The surface covered by the binder lay mostly across helices of the target, a VapC family toxin from a Hymenobacter type II toxin-antitoxin system. It combined aromatic and aliphatic side chains with a scattering of charges.

Target sequence: MKYLLDTNAFLVGITDFESLRLSYQRVLTDAANELVISPASIWEMAIKVRLGKLDLQGVSLDDATGRLRVQQKIRLLDIKQSHLLRIATLPKVKDHGDPFDFLIIAQALTENLPVLTSDRKFVDYGVNVVQ

Starting binder, a 78-residue minibinder: GKERLTEKEKEALIEFVEDMVESLIEEAEEGGWFDPDDPGAYEDFAEELEEFLEDFRNHLEKNDDAEEAAEMLAQFAQ

Modelled complex:
């Protein structure tokens, strides 16, 4: 089955895998699953590293993402025109929170993908989340 | 698929990029970002984001191709 990771699930998966919920660990280790991450998550991580707000524990972001593409077969879910059309039609929520999540939500809804996330905003938009 | 953006869709996408840029700038300000090797790094960061926003606006003013808009955002996100 194909799963989309939110930024936090990806980060914890590479830095502290054993702290993830067992359901996430099972999804991430099942070789039958396809795993994808949004460019929005890459961008958010790159900025937070540059701002000193994210510590990849001695691994560069290039190395972390390269290891995941080769070793764990996590692929980028490229931004498509259909994803942008979805963004343009989603209801705007008065939320100062996270435009990166909004793009991830749009991709999940458009591609009909379950998401590894604990953020309630995903459920509020009707995204299928892994419990 | 080469769908064309309506003016309403262009406005929504521009607003999305504005919100993204504002969020990144606010994150940098709240974090007290300072690079002692590059004291102007915050201003350079903010300028880069504002230049992307201006470029994105200008692109959508001249173009309504949804695929090109997606490519522009994807490249910037990397």
């Amino acid at each position: 089955m194909k799963y989309l990771l939110d930024t936090n699930a990806f980060l914890v998966g590479i830095t502290d895998f054993e702290s993830l919920r067992l359901s996430y660990q099972r999804v991430l280790t099942d070789a039958a699953n396809e795993l994808v991450i949004s460019p929005a998550s890459i961008w958010e991580m790159a900025i937070k590293v540059r701002l000193g707000k994210l510590d990849l524990q001695g691994v560069s972001l290039d190395d972390a993402t390269g290891r995941l593409r080769v070793q764990q077969k996590i692929r980028l879910l490229d931004i498509k025109q259909s994803h942008l059309l979805r963004i343009a039609t989603l209801p705007k929520v008065k939320d100062h929170g996270d435009p990166f999540d909004f793009l991830i939500i749009a991709q999940a809804l458009t591609e009909n993908l379950p998401v590894l996330t604990s953020d309630r905003k995903f459920v509020d938009y009707g995204v299928n989340v892994v419990q | 698929g080469k769908e064309r953006l309506t003016e309403k869709e262009k406005e929504a996408l521009i607003e999305f990029v504005e919100d993204m840029v504002e969020s990144l700038i606010e994150e940098a300000e709240e974090g007290g970002w300072f690079d002692p090797d590059d004291p102007g790094a915050y201003e350079d960061f903010a300028e880069e984001l504002e230049e992307f926003l201006e470029d994105f606006r200008n692109h959508l003013e001249k173009n309504d191709d949804a695929e090109e808009a997606a490519e522009m955002l994807a490249q910037f996100a990397q």

The binder's first helix ran from target L84, I87 and A88, past P99 and F100, to L51. Its second helix met target I47 and R50, and its third met P39, W43 and I79. All structures and binding effects described here were model predictions, and experiments might show otherwise. Every swap was made in the binder, starting from the best version so far, called the working design.

## Trial 1: Positions 19, 70 and 74

D19->Q, A70->Q and A74->P together impaired predicted binding. A70 had nestled against target I79, K80 and L84, A74 had met I79, and D19 had grazed K92 and P99. The variant could not be placed with confidence. Glutamine may have crowded the site, or proline may have disturbed the third helix, but neither was tested alone.

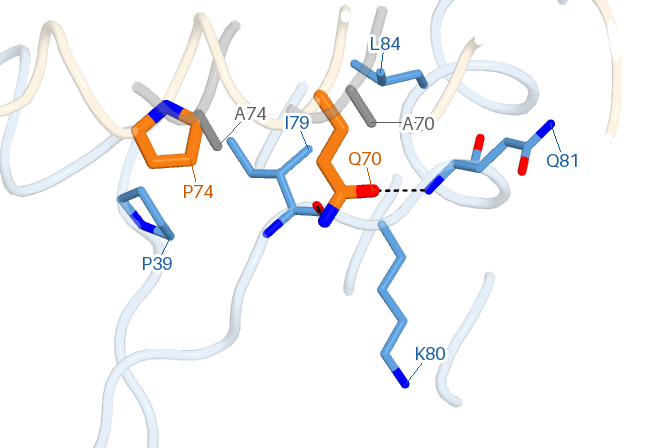
A70->Q and A74->P near target I79, K80 and L84, with old side chains gray, new ones orange and target residues blue. Only one of the repeated predictions is pictured each time, with dashes for its possible hydrogen bonds; the discussion ignores those that don't recur across predictions.

## Trial 2: Positions 13 and 67

With L13->I and E67->Y in place, the binder was predicted to underperform the working design. L13 had rested on target L84, I87 and A88, while E67 had only brushed Q81. No reliable arrangement emerged. Isoleucine branches nearer the backbone and may have fitted that nonpolar patch poorly, though the tyrosine could also have been responsible.

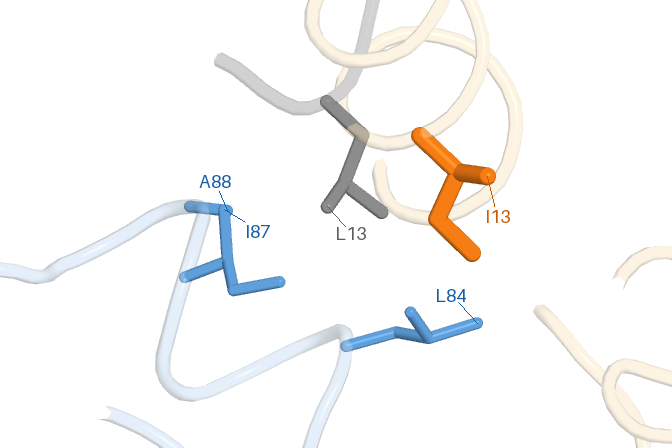
L13->I beside target L84, I87 and A88.

## Trial 3: Position 49

With L49->W, the modelled binder held the target less firmly. Leucine had made no lasting target contact, and the variant's placement was uncertain, so the contacts offered no explanation. The large indole ring may have been hard to accommodate.

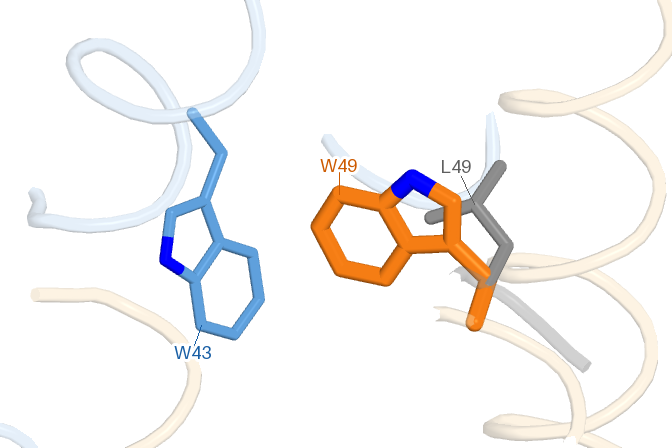
L49->W near target W43.

## Trial 4: Positions 16 and 31

The predictions placed F16->L with G31->E above the working design, and both swaps were carried forward. Leucine kept phenylalanine's contacts with target I87, P99 and F102, suggesting that this hydrophobic patch needed no aromatic partner. G31 had skimmed target K53, whereas E31 had no regular partner.

Elsewhere, binder E3 gained contact with target Q81 and binder D19 with P99, although binder E27 came near the like-charged target E44. Better seating or a helix steadied by replacing glycine could have explained the gain.

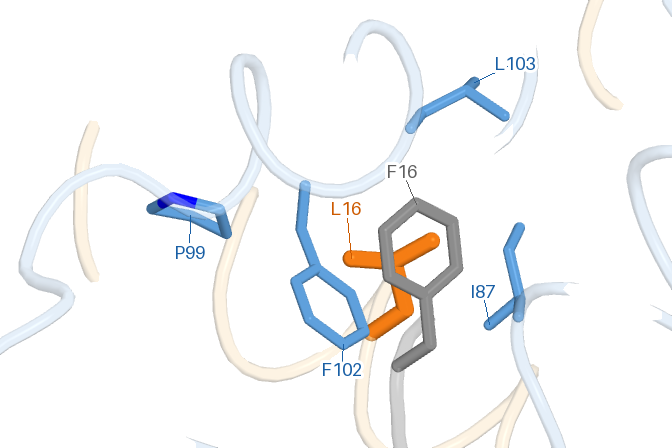
F16->L among target I87, P99, F102 and L103.

## Trial 5: Positions 16, 24 and 45

L16->M, L24->Q and F45->Y sharply impaired predicted binding, leaving no dependable model of the complex. L16 had lain against target I87, P99 and F102, L24 against F100, and F45 against I47 and L51. Disturbing three hydrophobic contacts at once, two of them with added polar groups, probably asked too much of the interface.

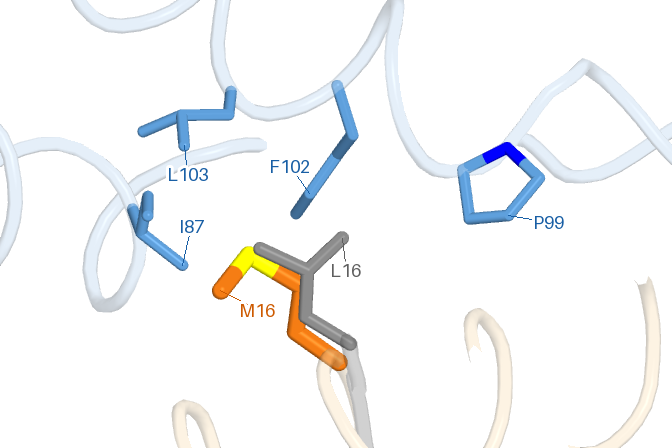
L16->M by target I87, P99, F102 and L103.

## Trial 6: Positions 34 and 45

Carrying F34->L and F45->D, the binder was expected to bind less well than the working design. Both rings had covered target L51, and F45 had also reached I47. The variant's position was unresolved. Aspartate is costly to strip of water and seemed a poor partner for these aliphatic residues, though its effect was not isolated.

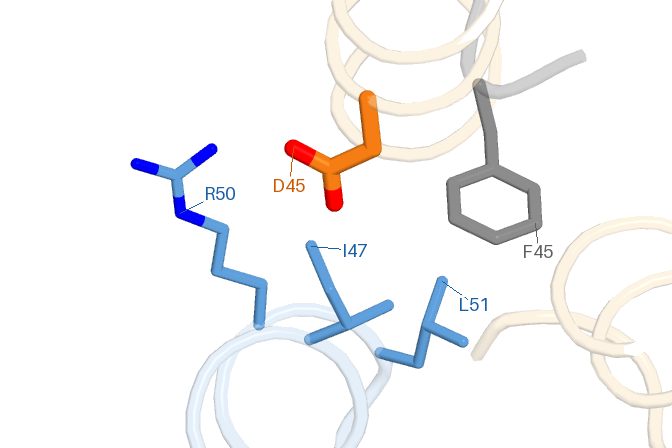
F45->D near target I47, R50 and L51.

## Trial 7: Position 9

With E9->D, the binder's predicted hold weakened. Glutamate had leaned on target L85 and A88, but the shorter aspartate met Q81 and the binder shifted. Binder L16 exchanged target F102 for L103, binder L13 lost target I87, and binder E15 lost its salt bridge to target K92. Since the charge was unchanged, glutamate's extra methylene may have helped keep the helix seated.

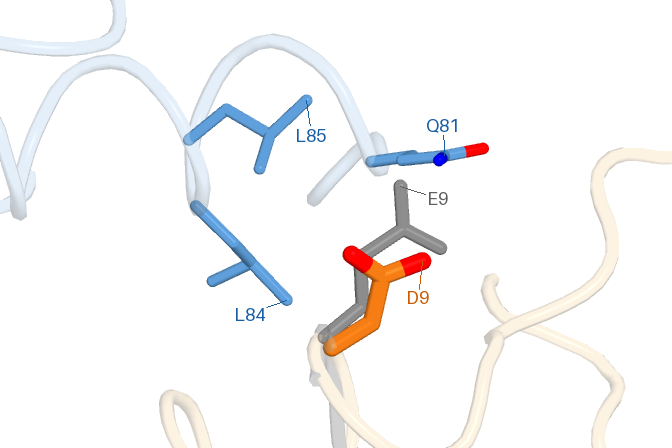
L-shaped or straight, the side chains of E9->D appear near target Q81, L84 and L85, with the old binder laid onto the new pose.

## Trial 8: Position 24

The model put L24->V below the working design. Leucine had reached target F100, and the valine variant could not be positioned reliably. The shorter side chain may have given up that contact without supplying anything in return.

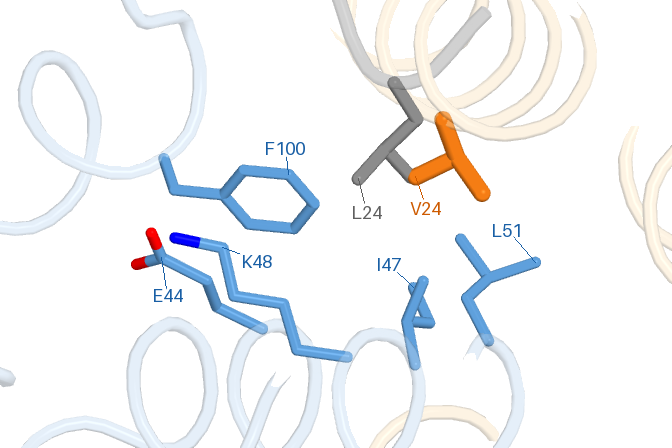
L24->V amid target E44, I47, L51 and F100.

## Trial 9: Position 2

K2->R left predicted binding essentially unmoved and was not retained. Lysine had just grazed target Q81, and arginine found no consistent partner. Binder L16 lost contact with target I87 at no evident cost. This loop position seemed indifferent to which positive side chain it carried.

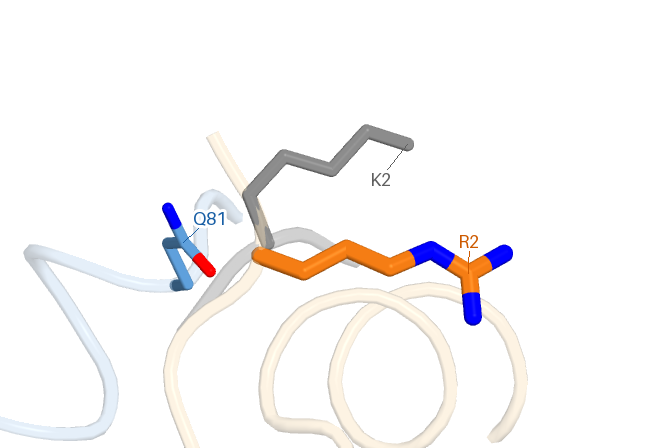
K2->R near target Q81.

## Trial 10: Position 74

With A74->N in place, the binder was predicted to outbind the working design, and the swap was kept. Alanine by then had no stable target contact. Asparagine lay against target D78 and I79 and hydrogen-bonded to the I79 backbone. A short amide suits the exposed backbone of a loop, which plausibly explained the gain.

Farther away, binder A28 met target L51 and binder E31 formed a salt bridge with target K53, while binder E27 no longer crowded target E44. Binder D19 lost a salt bridge to target K92, and binder W33 lost contact with target K48.

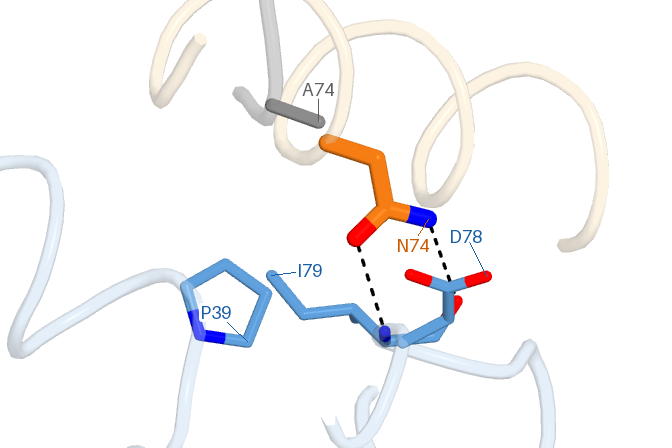
A74->N beside target P39, D78 and I79.

## Trial 11: Position 12

With A12->V, the modelled binder held the target about as firmly, so alanine stayed. Both residues touched target A88, and the extra methyl groups found no new partner.

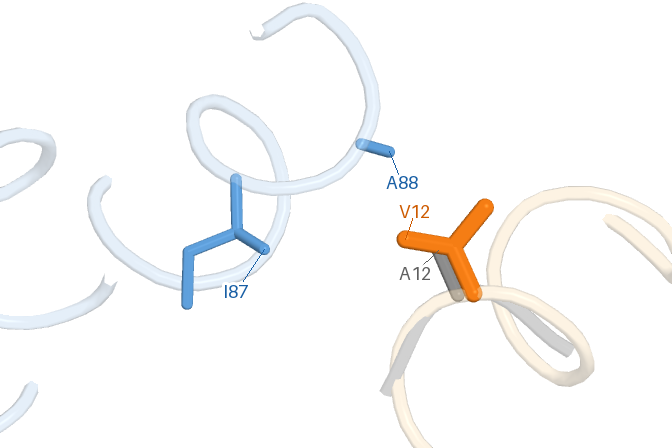
A12->V next to target I87 and A88.

## Trial 12: Positions 28 and 49

A28->I with L49->Y came out level with the working design in the predictions, and neither was adopted. Isoleucine met target L51 as alanine had. Tyrosine settled against target W43 and I47, which leucine had scarcely reached. The pair brought no net benefit, but showed that a single aromatic ring could fit at position 49.

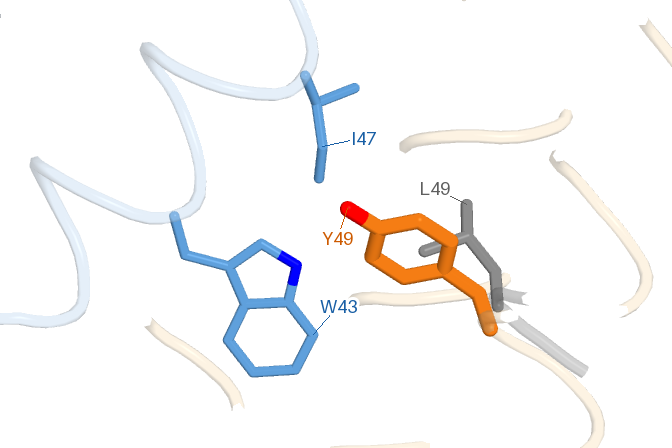
L49->Y against target W43 and I47.

## Trial 13: Positions 22, 23 and 33

E22->D, S23->K and W33->D improved predicted binding, and all three entered the working design. Position 22 engaged the target neither before nor after. Serine had touched only target P99, whereas lysine stretched over P99 and F100 and formed salt bridges with E44 and D98, despite the nearby positive K48. Its hydrocarbon stem and charged tip appeared well matched to this mixed surface.

D33 replaced tryptophan's packing on target L51 with a hydrogen bond between the two backbones, and binder F34 now covered that leucine. Either region could have supplied the gain.

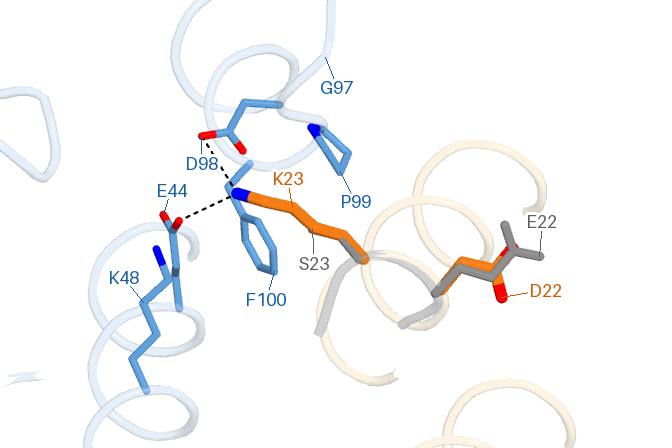
S23->K and E22->D near target E44, K48, D98, P99 and F100.

## Trial 14: Positions 12, 24 and 49

With A12->V, L24->T and L49->F, the binder was expected to outperform the working design, and all three were carried forward. Valine added target I87 to the A88 contact, though this swap had been neutral alone. Threonine gave up target F100, kept I47 and hydrogen-bonded to W43, using a hydroxyl that the similarly shaped valine of trial 8 had lacked. Phenylalanine packed against target W43 and I47, where leucine had made only glancing contact.

Binder V21 and A77 also gained contact with target W43, and binder E67 with target Q81. Fuller enclosure of W43 may have outweighed the losses: binder M20 left target L103, and binder K23 and E27 lost salt bridges to target E44 and K53, respectively.

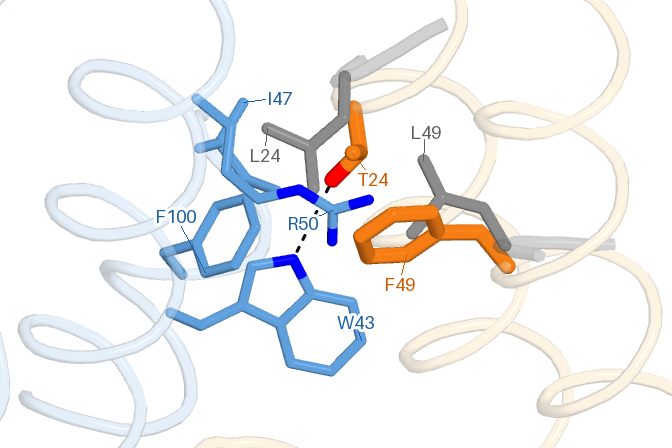
L24->T and L49->F around target W43, I47 and F100.

## Trial 15: Positions 42, 47 and 71

With Y42->F, E47->Q and E71->R, the predicted hold was much the same, and the swaps were set aside. None of these binder positions engaged the target steadily before or after, which probably explained why even a charge reversal was tolerated.

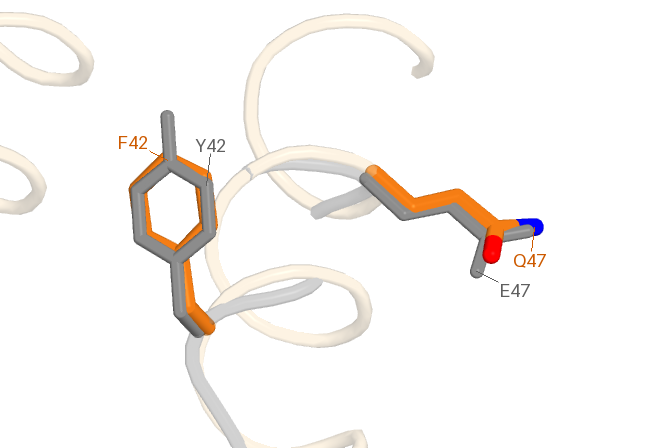
Y42->F and E47->Q, with no target residue close enough to be drawn.

## Trial 16: Positions 20, 66 and 69

The model placed M20->Y, A66->T and A69->F far below the working design and found no trustworthy arrangement. Flexible M20 had fitted among target W43, P99 and F100, while A66 had touched Q81 and A69 had brushed L84. The bulkier replacements may have prevented close approach, though no single swap could be blamed.

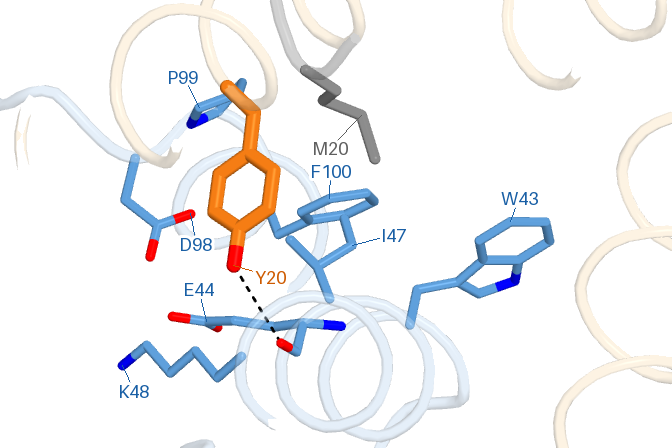
M20->Y among target W43, I47, P99 and F100.

## Trial 17: Positions 25 and 37

I25->V with D37->N made little difference to predicted binding and was not kept. Neither position had a regular target partner in either version. Binder K23 regained its salt bridge to target E44 without evident benefit.

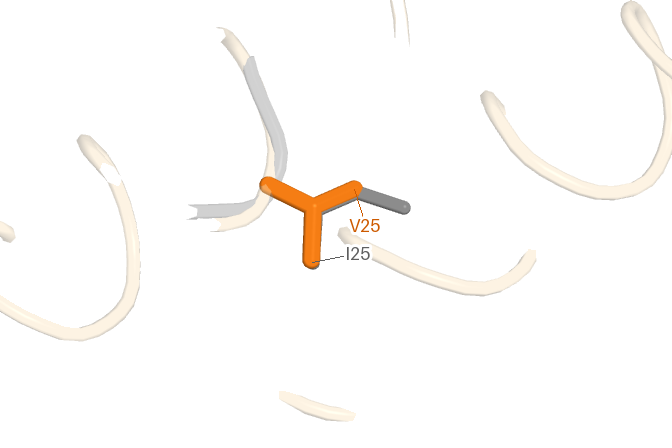
I25->V, with no target residue near enough to be shown.

## What the target favored

The best design overall came from trial 14. It had a confidently modelled interface and was predicted to bind far better than the starting binder.

Final sequence: GKERLTEKEKEVLIELVEDMVDKTIEEAEEEGDFDPDDPGAYEDFAEEFEEFLEDFRNHLEKNDDAEEAAEMLNQFAQ

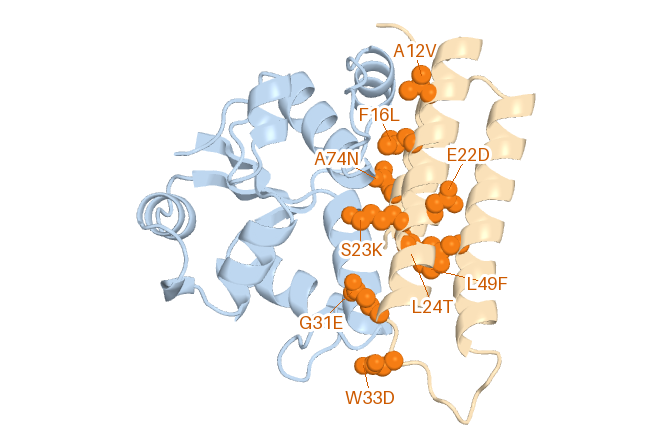
The final complex, with the target pale blue, the binder pale orange and side chains that differ from the start as orange spheres.

The predictions favored a hydrophobic strip along the first helix, with binder V12, L13, L16 and M20 covering target L84, I87, A88, P99, F100 and F102. Aromatic binder F34, F45, F49, F52 and F76 shielded target W43, I47 and L51, and small A70 sat against target I79, K80 and L84.

Polar groups were favored where they found specific partners: binder N74 at the target I79 backbone and, within combined swaps, binder T24 at target W43 and binder K23 at target D98. Binder E15 and E48 paired with target K92 and R50.

The predictions argued against aspartate at binder position 9, valine at 24 and tryptophan at 49, each tested alone. Less certainly, they discouraged polar groups at 45, proline at 74 and added bulk at 20, 66, 69 and 70.